# Side-chain substitutions in a nanobody against a KTSC domain protein

The target is a KTSC domain-containing protein from Hyphomicrobiales.

Target sequence: MASKAIAVLVALFANATWTDADTVDVVDRGPVNLARFTCTDITRSSLLSRVCYDPTRHDAIIAVQSTYRQYCGVPQTTLDALLNAPSMGQFYNTQMRAEAGNRYACPTASLPNVKS

Starting nanobody, numbered sequentially along the chain: QVQLQESGGGLVQPGGSLRLSCIASGRTDSINVYGWFRQVPGKERTFVSGIYWEVGVTYYVNSVKGRFTISRDRAKNTVYLQMNSLKPEDTAVYYCAAGGSMFDYDYWGQGTQVTVSS

Structure prediction before any mutation:
Amino acid sequence: MASKAIAVLVALFANATWTDADTVDVVDRGPVNLARFTCTDITRSSLLSRVCYDPTRHDAIIAVQSTYRQYCGVPQTTLDALLNAPSMGQFYNTQMRAEAGNRYACPTASLPNVKS
Amino acid sequence: QVQLQESGGGLVQPGGSLRLSCIASGRTDSINVYGWFRQVPGKERTFVSGIYWEVGVTYYVNSVKGRFTISRDRAKNTVYLQMNSLKPEDTAVYYCAAGGSMFDYDYWGQGTQVTVSS
């Protein structure tokens, strides 16, 4: 299948050389410049539209239903498994989403406390 | 079932150092994070530091940042906490914890006492 028209429109804006860097608003973090990330636009999922990953920091930023969310501690192998999954939406929902045990939640909010 | 066993606690003077160890055993395949918590009598346990097991990314509470270092040895299934520049307010029972996320720790050690004399 051909790529989405969005990629074509970006190319038509002249200077179509900046597919690697963009600033997006990330839930619970605010604006993030994506220059450090490698981003892949997703056309085969109704849930996910973009997956960005920084392999040095193991940081992922994923567009889920037009909302950018950050994930931390993500191994390269997990990111690769997502990108190669038969259903990326199912993989995300079972392996990465908060209901999958908050596995990759970033500790940018309150640090955990445990009552004795 | 995961079992965690801490060691390395003790009595130390202010400004001193200690290294805590936590050996993990059992079915550790579901563990994504290890953490250190500490507890002063009569208060809830509080987070000190955490590490993502596979990738080694670390987090610290502000009061220990720059003084404490969490690390792991994957071959030995061991997590460490190097504690430098110790202060009396670091006195607590320190617990190793393991879980599926930085916010969800299902398994706990029995704790090791750290006392920093005033």

All structures and effects on binding described here are computed, and none has been checked by experiment.

## Design 1: Glu54→Ser and Val55→Leu

The starting nanobody is our first template. In its CDR2 loop, Glu54 rests on the target's Pro75, and Val55 contacts target His58, Gly73 and Pro75. What happens when one side chain shrinks and its neighbor grows?

Prediction: The pair is strongly disfavored by the calculation, and the template stays. No reliable binding position emerges. Serine may fall short of the proline, or leucine may fit poorly in valine's place.

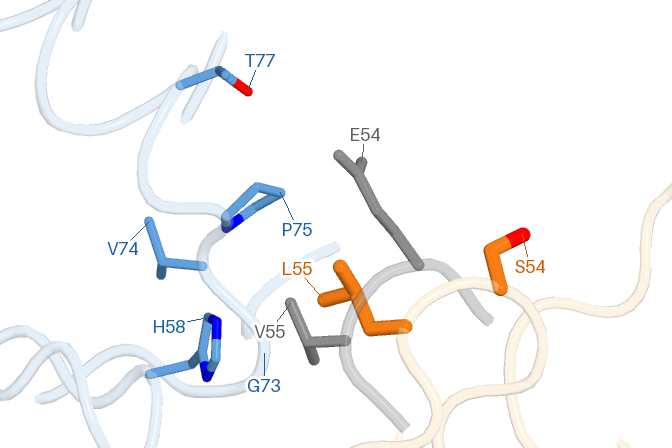
Glu54→Ser and Val55→Leu beside target His58, Gly73 and Pro75, with old side chains gray, new ones orange and target residues blue. The close-ups each come from a single predicted structure, whose polar contacts are dashed; a bond that most other predictions lack is treated as absent in the text.

## Design 2: Gly100→Asp and Ser101→Thr

In the binder's CDR3, Gly100 grazes target Gly101 and Arg103, while Ser101 lies against target Asn102 and Arg103. How does this loop take an added carboxylate and methyl group?

Prediction: The calculation disfavors them, leaving the template unchanged. The binder's placement becomes uncertain. Aspartate could in principle pair with the arginine, but both substitutions add bulk where the loop may need to stay slim.

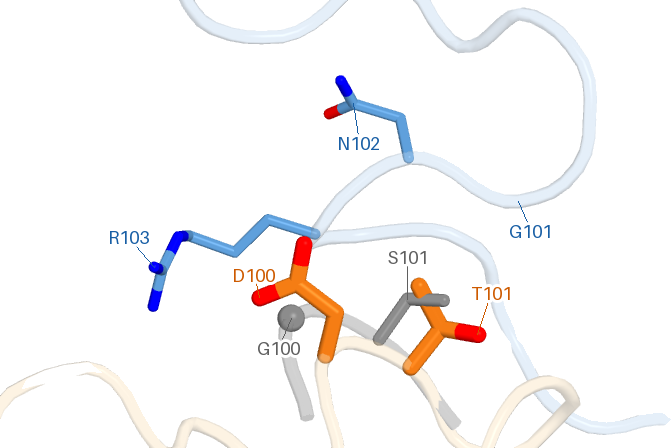
Gly100→Asp and Ser101→Thr near target Gly101, Asn102 and Arg103.

## Design 3: Tyr52→Phe and Phe103→Lys

The binder's Tyr52, in CDR2, contacts target Cys72 and Gly73 and hydrogen-bonds to the backbone of target Ala105. Its Phe103, in CDR3, covers target Ala105, Cys106, Pro107 and Pro112. What follows from removing a hydroxyl and exchanging a ring for a charged chain?

Prediction: This design is strongly favored by the calculation and becomes the template. Phe52 keeps the Cys72 and Gly73 contacts without the hydrogen bond. Lys103 leans on Ala105, and its backbone hydrogen-bonds to that of target Asn113. The binder shifts, and its Phe47 leaves target Leu111. A flexible lysine may allow better seating, though neither substitution can be credited alone.

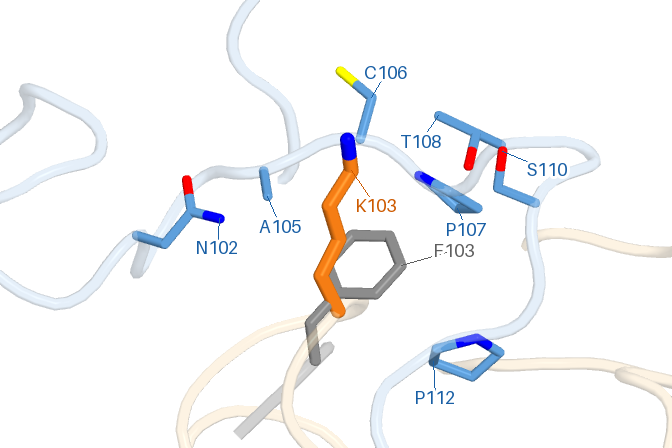
Phe103→Lys beside target Ala105, Cys106, Pro107 and Pro112.

## Design 4: Asn32→Asp and Tyr105→Asn

The binder's Asn32, in CDR1, nestles against target Arg103 and hydrogen-bonds to both its backbone and side chain. Its Tyr105, in CDR3, rests on target Pro112. How do an acid and a small amide compare?

Prediction: Both are set aside, being strongly disfavored by the calculation. The complex has no dependable arrangement. Aspartate complements arginine's charge but lacks asparagine's hydrogen-bond donor, and losing the ring against the proline may also cost something.

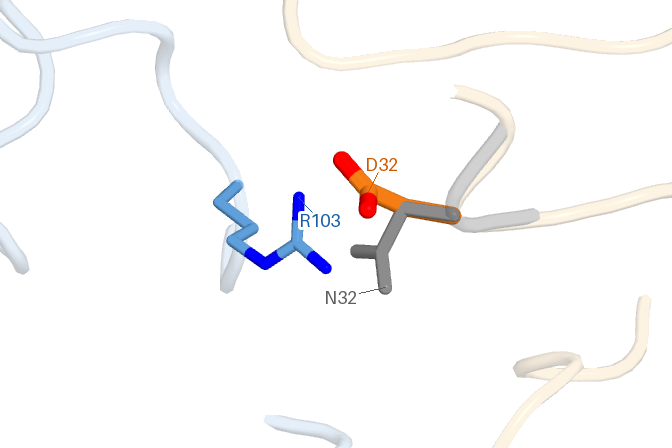
Asn32→Asp beside target Arg103, with the variant overlaid on the template's pose.

## Design 5: Phe52→Gln and Asp106→Ala

The binder's Phe52 sits on target Cys72 and Gly73, and its Asp106, in CDR3, forms a salt bridge with target Lys115. What do glutamine and alanine make of these sites?

Prediction: The calculation strongly disfavors the design, so the template holds. It cannot place the binder with confidence. Alanine cannot form the salt bridge, and glutamine offers no flat, nonpolar face, so either loss could be responsible.

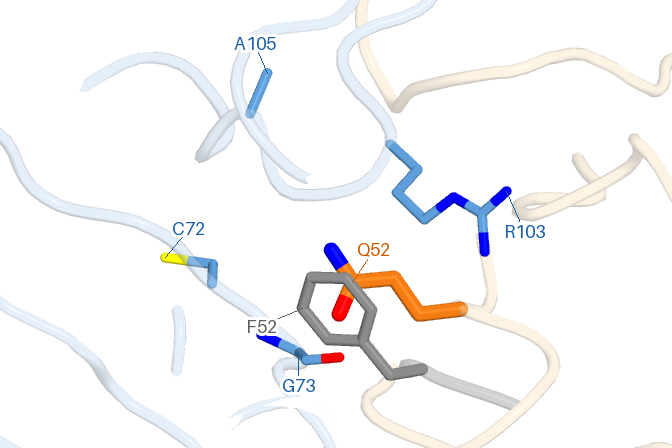
Phe52→Gln near target Cys72, Gly73 and Ala105.

## Design 6: Val55→Ile and Lys103→Phe

The binder's Val55 meets target His58, Gly73 and Pro75, while its Lys103 contacts target Ala105 and shares a backbone hydrogen bond with target Asn113. What does more hydrophobic surface do at these positions?

Prediction: It is strongly disfavored by the calculation, and we keep the template. Ile55 retains valine's partners, and Phe103 contacts target Ala105, Cys106, Leu111 and Pro112. The binder shifts: its Phe37 reaches target Val114, but the Asn113 bond goes and its Glu54 leaves Pro75. This suggests that lysine matters in design 3, although isoleucine may share the blame here.

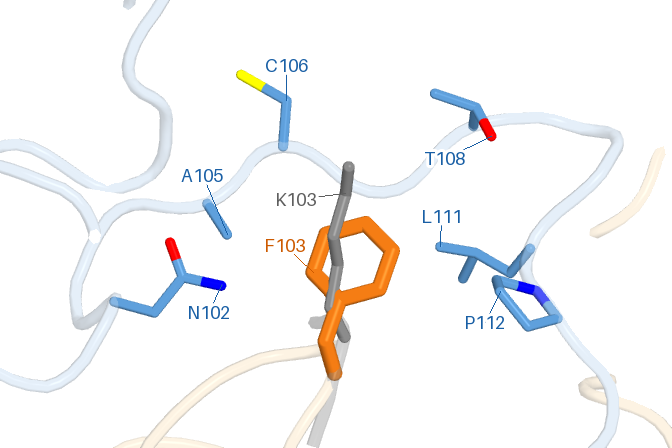
Lys103→Phe among target Ala105, Cys106, Leu111 and Pro112.

## Design 7: Asn32→Ala and Tyr59→Gln

The binder's Asn32 hydrogen-bonds to target Arg103, and its Tyr59, in CDR2, touches target Cys72 and Pro107. Where does exchanging the amide for a methyl, and the ring for an amide, lead?

Prediction: To a design the calculation strongly disfavors, with no change of template. No convincing complex forms in the model. Alanine's side chain cannot hydrogen-bond, and glutamine probably covers proline less well than a ring does.

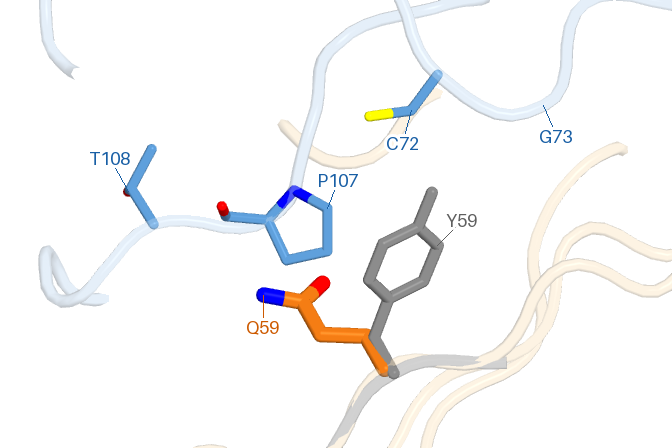
Tyr59→Gln near target Cys72 and Pro107, with the variant superimposed on the template's pose.

## Design 8: Met102→Ile and Tyr105→Trp

In the binder's CDR3, Met102 contacts target Pro107 and Tyr105 contacts target Pro112. How do a branched chain and a larger ring fare?

Prediction: The calculation rates them about level with the template, which stays. Ile102 settles on target Ala105 and Cys106, while Trp105 only brushes target Pro112, Asn113 and Lys115. The binder's Phe37 gains target Val114, and its Tyr59 loses target Cys72. Gains and losses may simply cancel.

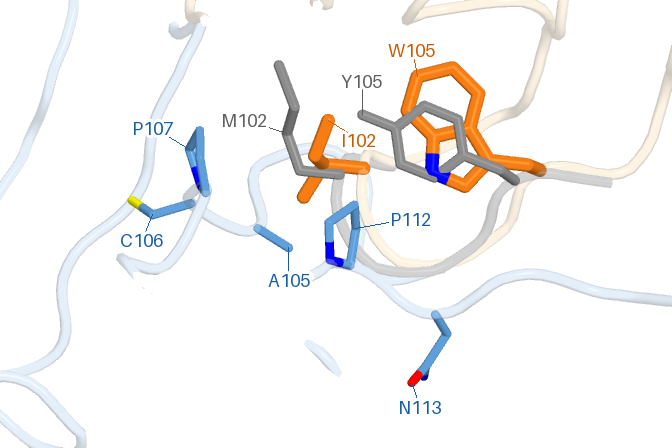
Met102→Ile and Tyr105→Trp near target Ala105, Cys106, Pro107 and Pro112.

## Design 9: Phe52→Leu and Asp104→Gln

The binder's Phe52 covers target Cys72 and Gly73, and its Asp104, in CDR3, hydrogen-bonds to target Asn113. What if the first stays hydrophobic and the second stays polar, but both change shape?

Prediction: The result is strongly disfavored by the calculation and is dropped. Its binding position is unresolved. Leucine may not reproduce a flat ring's fit over glycine, and the longer glutamine may misplace the hydrogen bond.

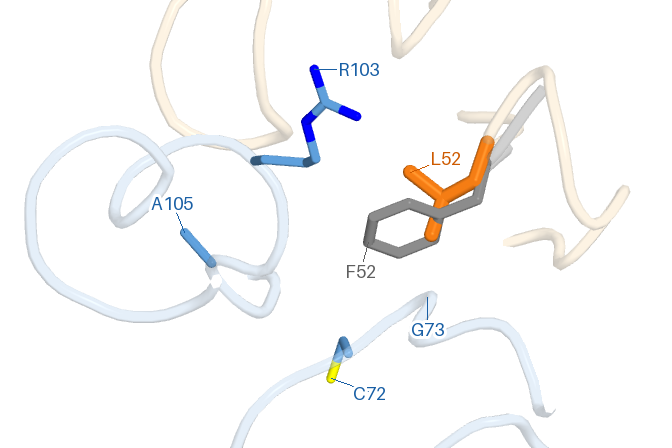
Phe52→Leu near target Cys72, Gly73 and Ala105.

## Design 10: Phe52→Arg and Asp104→Glu

Again the binder's Phe52 starts on target Cys72 and Gly73, and its Asp104 on target Asn113. What do two long, charged side chains bring?

Prediction: The calculation strongly disfavors them, and the template remains. Arg52 keeps the ring's partners and hydrogen-bonds to the backbone of target Cys72, Arg103 and Ala105, but Glu104 finds no lasting partner. The binder's Arg45 reaches target Ser116, while its Asn32, Tyr59 and Met102 each lose an interaction. The new bonds may not repay those losses and the cost of burying a charge.

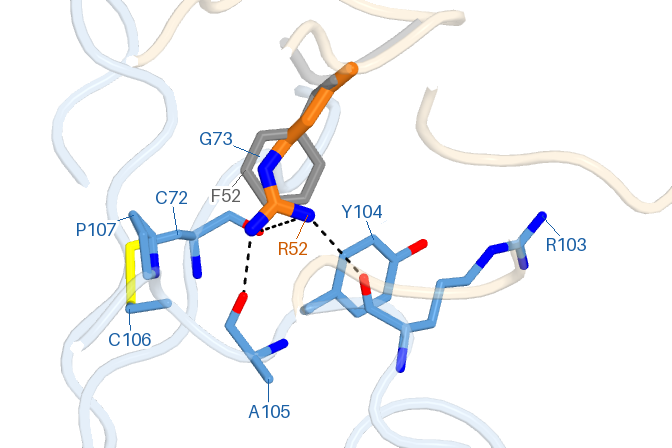
Phe52→Arg beside target Cys72, Gly73, Arg103 and Ala105.

## Design 11: Tyr59→Arg and Ser101→Arg

The binder's Tyr59 lies on target Cys72 and Pro107, and its Ser101 on target Asn102 and Arg103. How does arginine behave at both sites?

Prediction: Strongly disfavored by the calculation, this design leaves the template in place. It yields no trustworthy pose. The binder's Arg101 would bring bulk and like charge toward the target's Arg103, while position 59 gives up its ring.

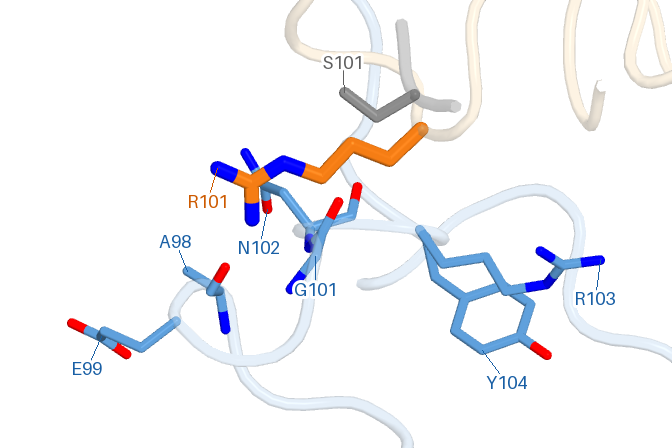
Ser101→Arg near target Asn102 and Arg103, with the variant laid over the template's pose.

## Design 12: Glu54→Asp and Lys103→Arg

The binder's Glu54 touches target Pro75, while its Lys103 meets target Ala105 and Asn113. What happens when both charges are kept on different side chains?

Prediction: The calculation neither favors nor disfavors the pair, so the template continues. Asp54 only skims Pro75. Arg103 contacts target Ala105 and Thr108 and hydrogen-bonds to the backbone of target Cys106. Either long, basic residue appears acceptable at binder position 103.

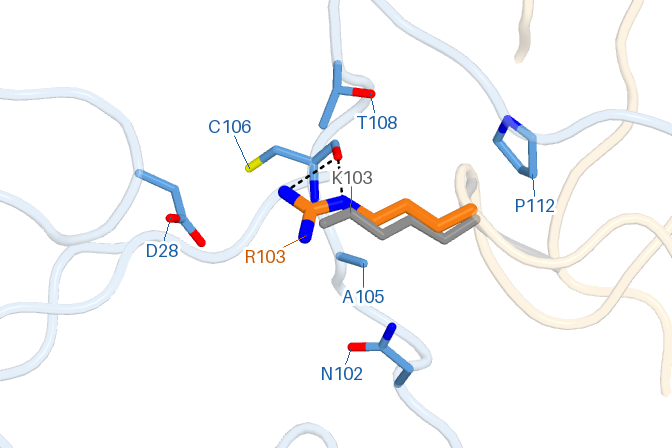
Lys103→Arg beside target Ala105, Cys106 and Thr108.

## Design 13: Phe52→Asn and Lys103→Ser

The binder's Phe52 rests on target Cys72 and Gly73, and its Lys103 reaches target Ala105 and Asn113. How do small polar residues compare?

Prediction: They are strongly disfavored by the calculation and are not kept. Asn52 just grazes Gly73, and Ser103 makes only glancing contacts. The binder's Glu54 gains a salt bridge to target Arg103, but its Asn32 loses the backbone bond to that arginine and its Ser101 loses contact with it. Both replacements seem too short to fill their sites.

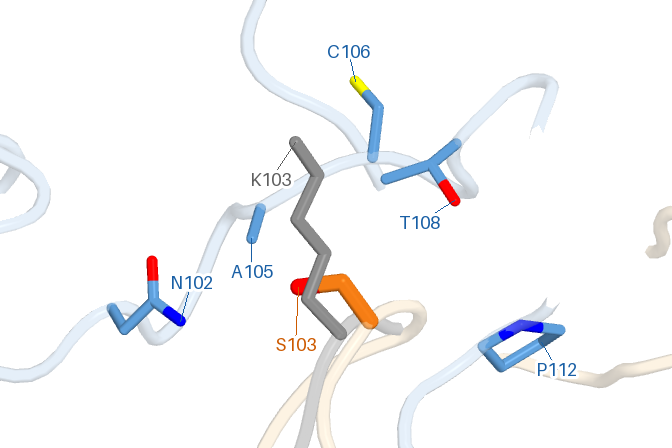
Lys103→Ser near target Asn102, Ala105, Cys106 and Thr108.

## Design 14: Phe52→Leu and Tyr59→Thr

The binder's Phe52 and Tyr59 share target Cys72, and also touch target Gly73 and Pro107, respectively. What comes of replacing both rings with branched side chains?

Prediction: The calculation strongly disfavors this, and the template stands. The binder finds no well-defined position. Leucine at 52 has now appeared in two disfavored designs, which casts suspicion on it without isolating its effect.

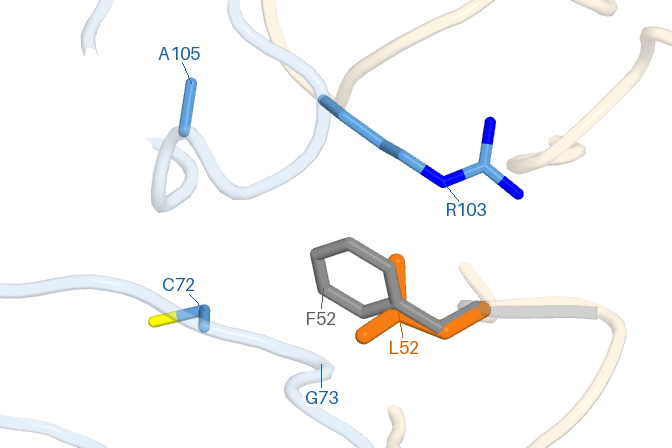
Phe52→Leu near target Cys72 and Gly73, with the variant overlaid on the template's pose.

## Design 15: Tyr59→Val and Asp104→Tyr

The binder's Tyr59 contacts target Cys72 and Pro107, and its Asp104 bonds to target Asn113. What if CDR2 gives up a ring and CDR3 acquires one?

Prediction: The exchange is strongly disfavored by the calculation, so we stay with the template. Val59 keeps only Pro107, Tyr104 merely brushes target Asn102, and the binder's Met102 loses Pro107. Thinner packing and the missing Asn113 bond plausibly both contribute.

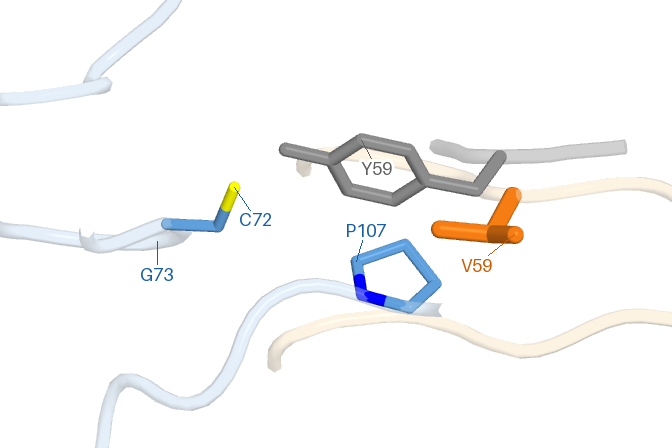
Tyr59→Val near target Cys72, Gly73 and Pro107.

## Design 16: Val57→Asp and Met102→Ile

The binder's Val57, in CDR2, leans on His58 in a target strand, and its Met102 touches Pro107 in a target loop. How do an acid and a branched hydrocarbon suit these partners?

Prediction: Both pass into a new template, as the pair is favored by the calculation. Asp57 keeps the His58 contact and adds a hydrogen bond, while Ile102 spans target Ala105, Cys106 and Pro107. The binder shifts, its Phe52 gaining Pro107 and its Tyr59 losing Cys72. Because Ile102 brings no net gain in design 8, aspartate may be the main contributor, though the accompanying substitutions differ.

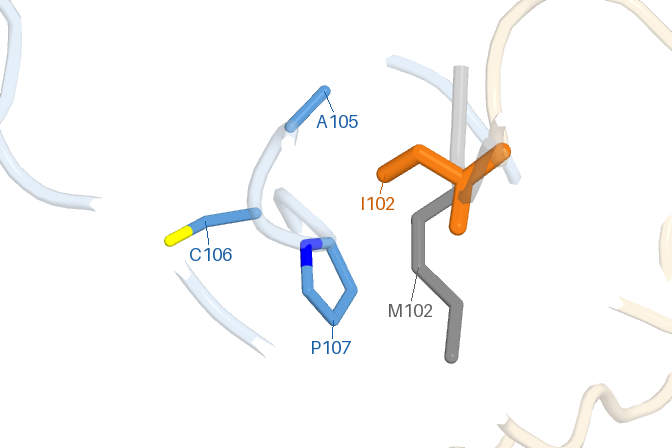
Met102→Ile beside target Ala105, Cys106 and Pro107.

## Design 17: Phe52→Tyr and Asp57→Ser

The binder's Phe52 now touches target Cys72, Gly73 and Pro107, and its Asp57 bonds to target His58. What does a hydroxyl at each position do?

Prediction: The calculation disfavors the design, and the template is retained. Tyr52 regains the bond to target Ala105's backbone but loses Pro107. Ser57 only skims target Arg57 and His58, and the binder's Asn32 loses its backbone bond to target Arg103. The restored bond apparently cannot offset these losses.

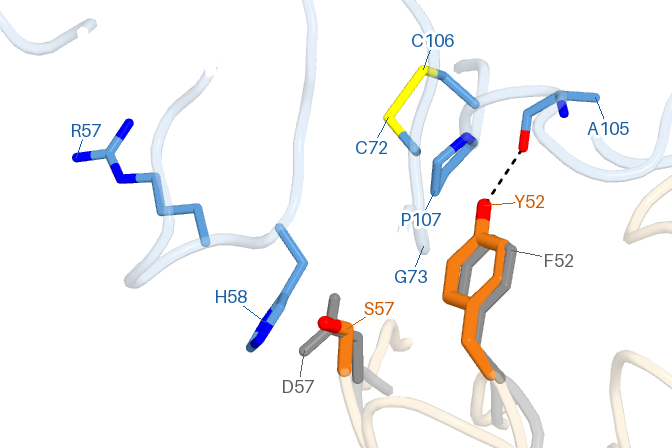
Phe52→Tyr and Asp57→Ser near target His58, Cys72, Gly73 and Ala105.

## Design 18: Gly99→Ala and Asp104→Ser

In the current template, neither Gly99 nor Asp104 of the binder's CDR3 touches the target consistently. What effect do substitutions have here?

Prediction: They are disfavored by the calculation and are left behind. Neither new residue makes a lasting contact. The binder's Gln39 gains a hydrogen bond to target Ser116, and its Ile102 loses target Cys106. Direct contacts do not explain the result, though an altered loop shape might.

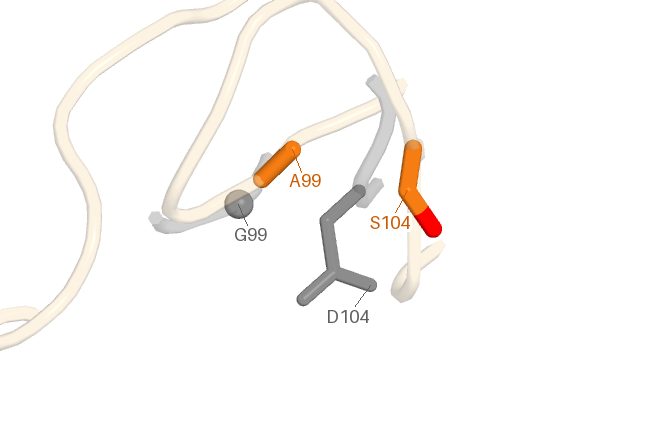
Gly99→Ala and Asp104→Ser, with no target residue close enough to be drawn.

## Design 19: Val55→Gln and Ser101→Trp

The binder's Val55 contacts target His58, Gly73 and Pro75, and its Ser101 contacts target Asn102 and Arg103. How do larger side chains fit?

Prediction: The calculation strongly disfavors them, and the template is unchanged. No credible docked arrangement appears. Glutamine puts a polar group in valine's place, and tryptophan may crowd the target loop.

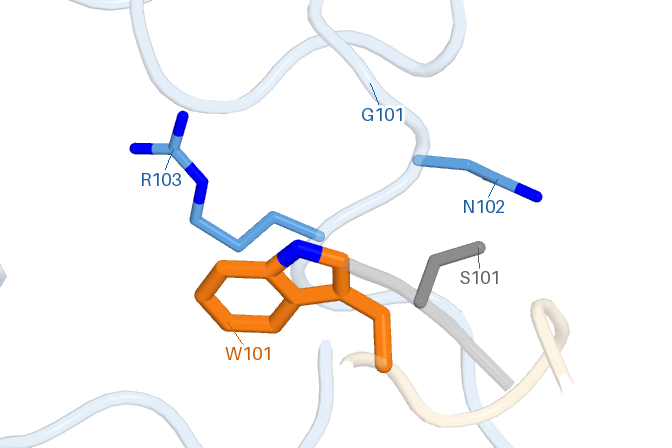
Ser101→Trp near target Gly101, Asn102 and Arg103.

## What this target wants from a binder

The best design overall is design 16, carrying Tyr52→Phe, Val57→Asp, Met102→Ile and Phe103→Lys. The calculation strongly favors it over the starting nanobody and models its interface with confidence.

Final sequence: QVQLQESGGGLVQPGGSLRLSCIASGRTDSINVYGWFRQVPGKERTFVSGIFWEVGDTYYVNSVKGRFTISRDRAKNTVYLQMNSLKPEDTAVYYCAAGGSIKDYDYWGQGTQVTVSS

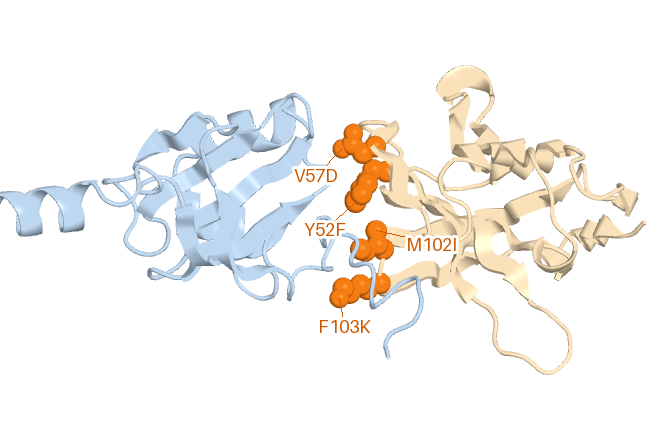
The final complex, with the target pale blue, the binder pale orange and side chains that differ from the start shown as orange spheres.

Since substitutions come in pairs, preferences at single positions are inferences. In the binder's CDR2, the predictions favor a phenyl ring at 52 over target Cys72, Gly73 and Pro107, a compact valine at 55 against target His58, Gly73 and Pro75, an aspartate at 57 bonding to His58, and a tyrosine at 59 on Pro107.

At target Arg103, they favor the binder's Asn32 amide and a small serine at 101. Along target Ala105 to Pro107, they favor a hydrophobic residue such as isoleucine at binder position 102 and a long, basic lysine or arginine at 103.

Designs that remove the rings at 52 or 59, enlarge 55 or 101, replace Asn32 or Asp104, or put phenylalanine or serine at 103 are all disfavored. Extra hydrogen bonds or hydrophobic contacts are not enough in these models when they come at the expense of the existing fit.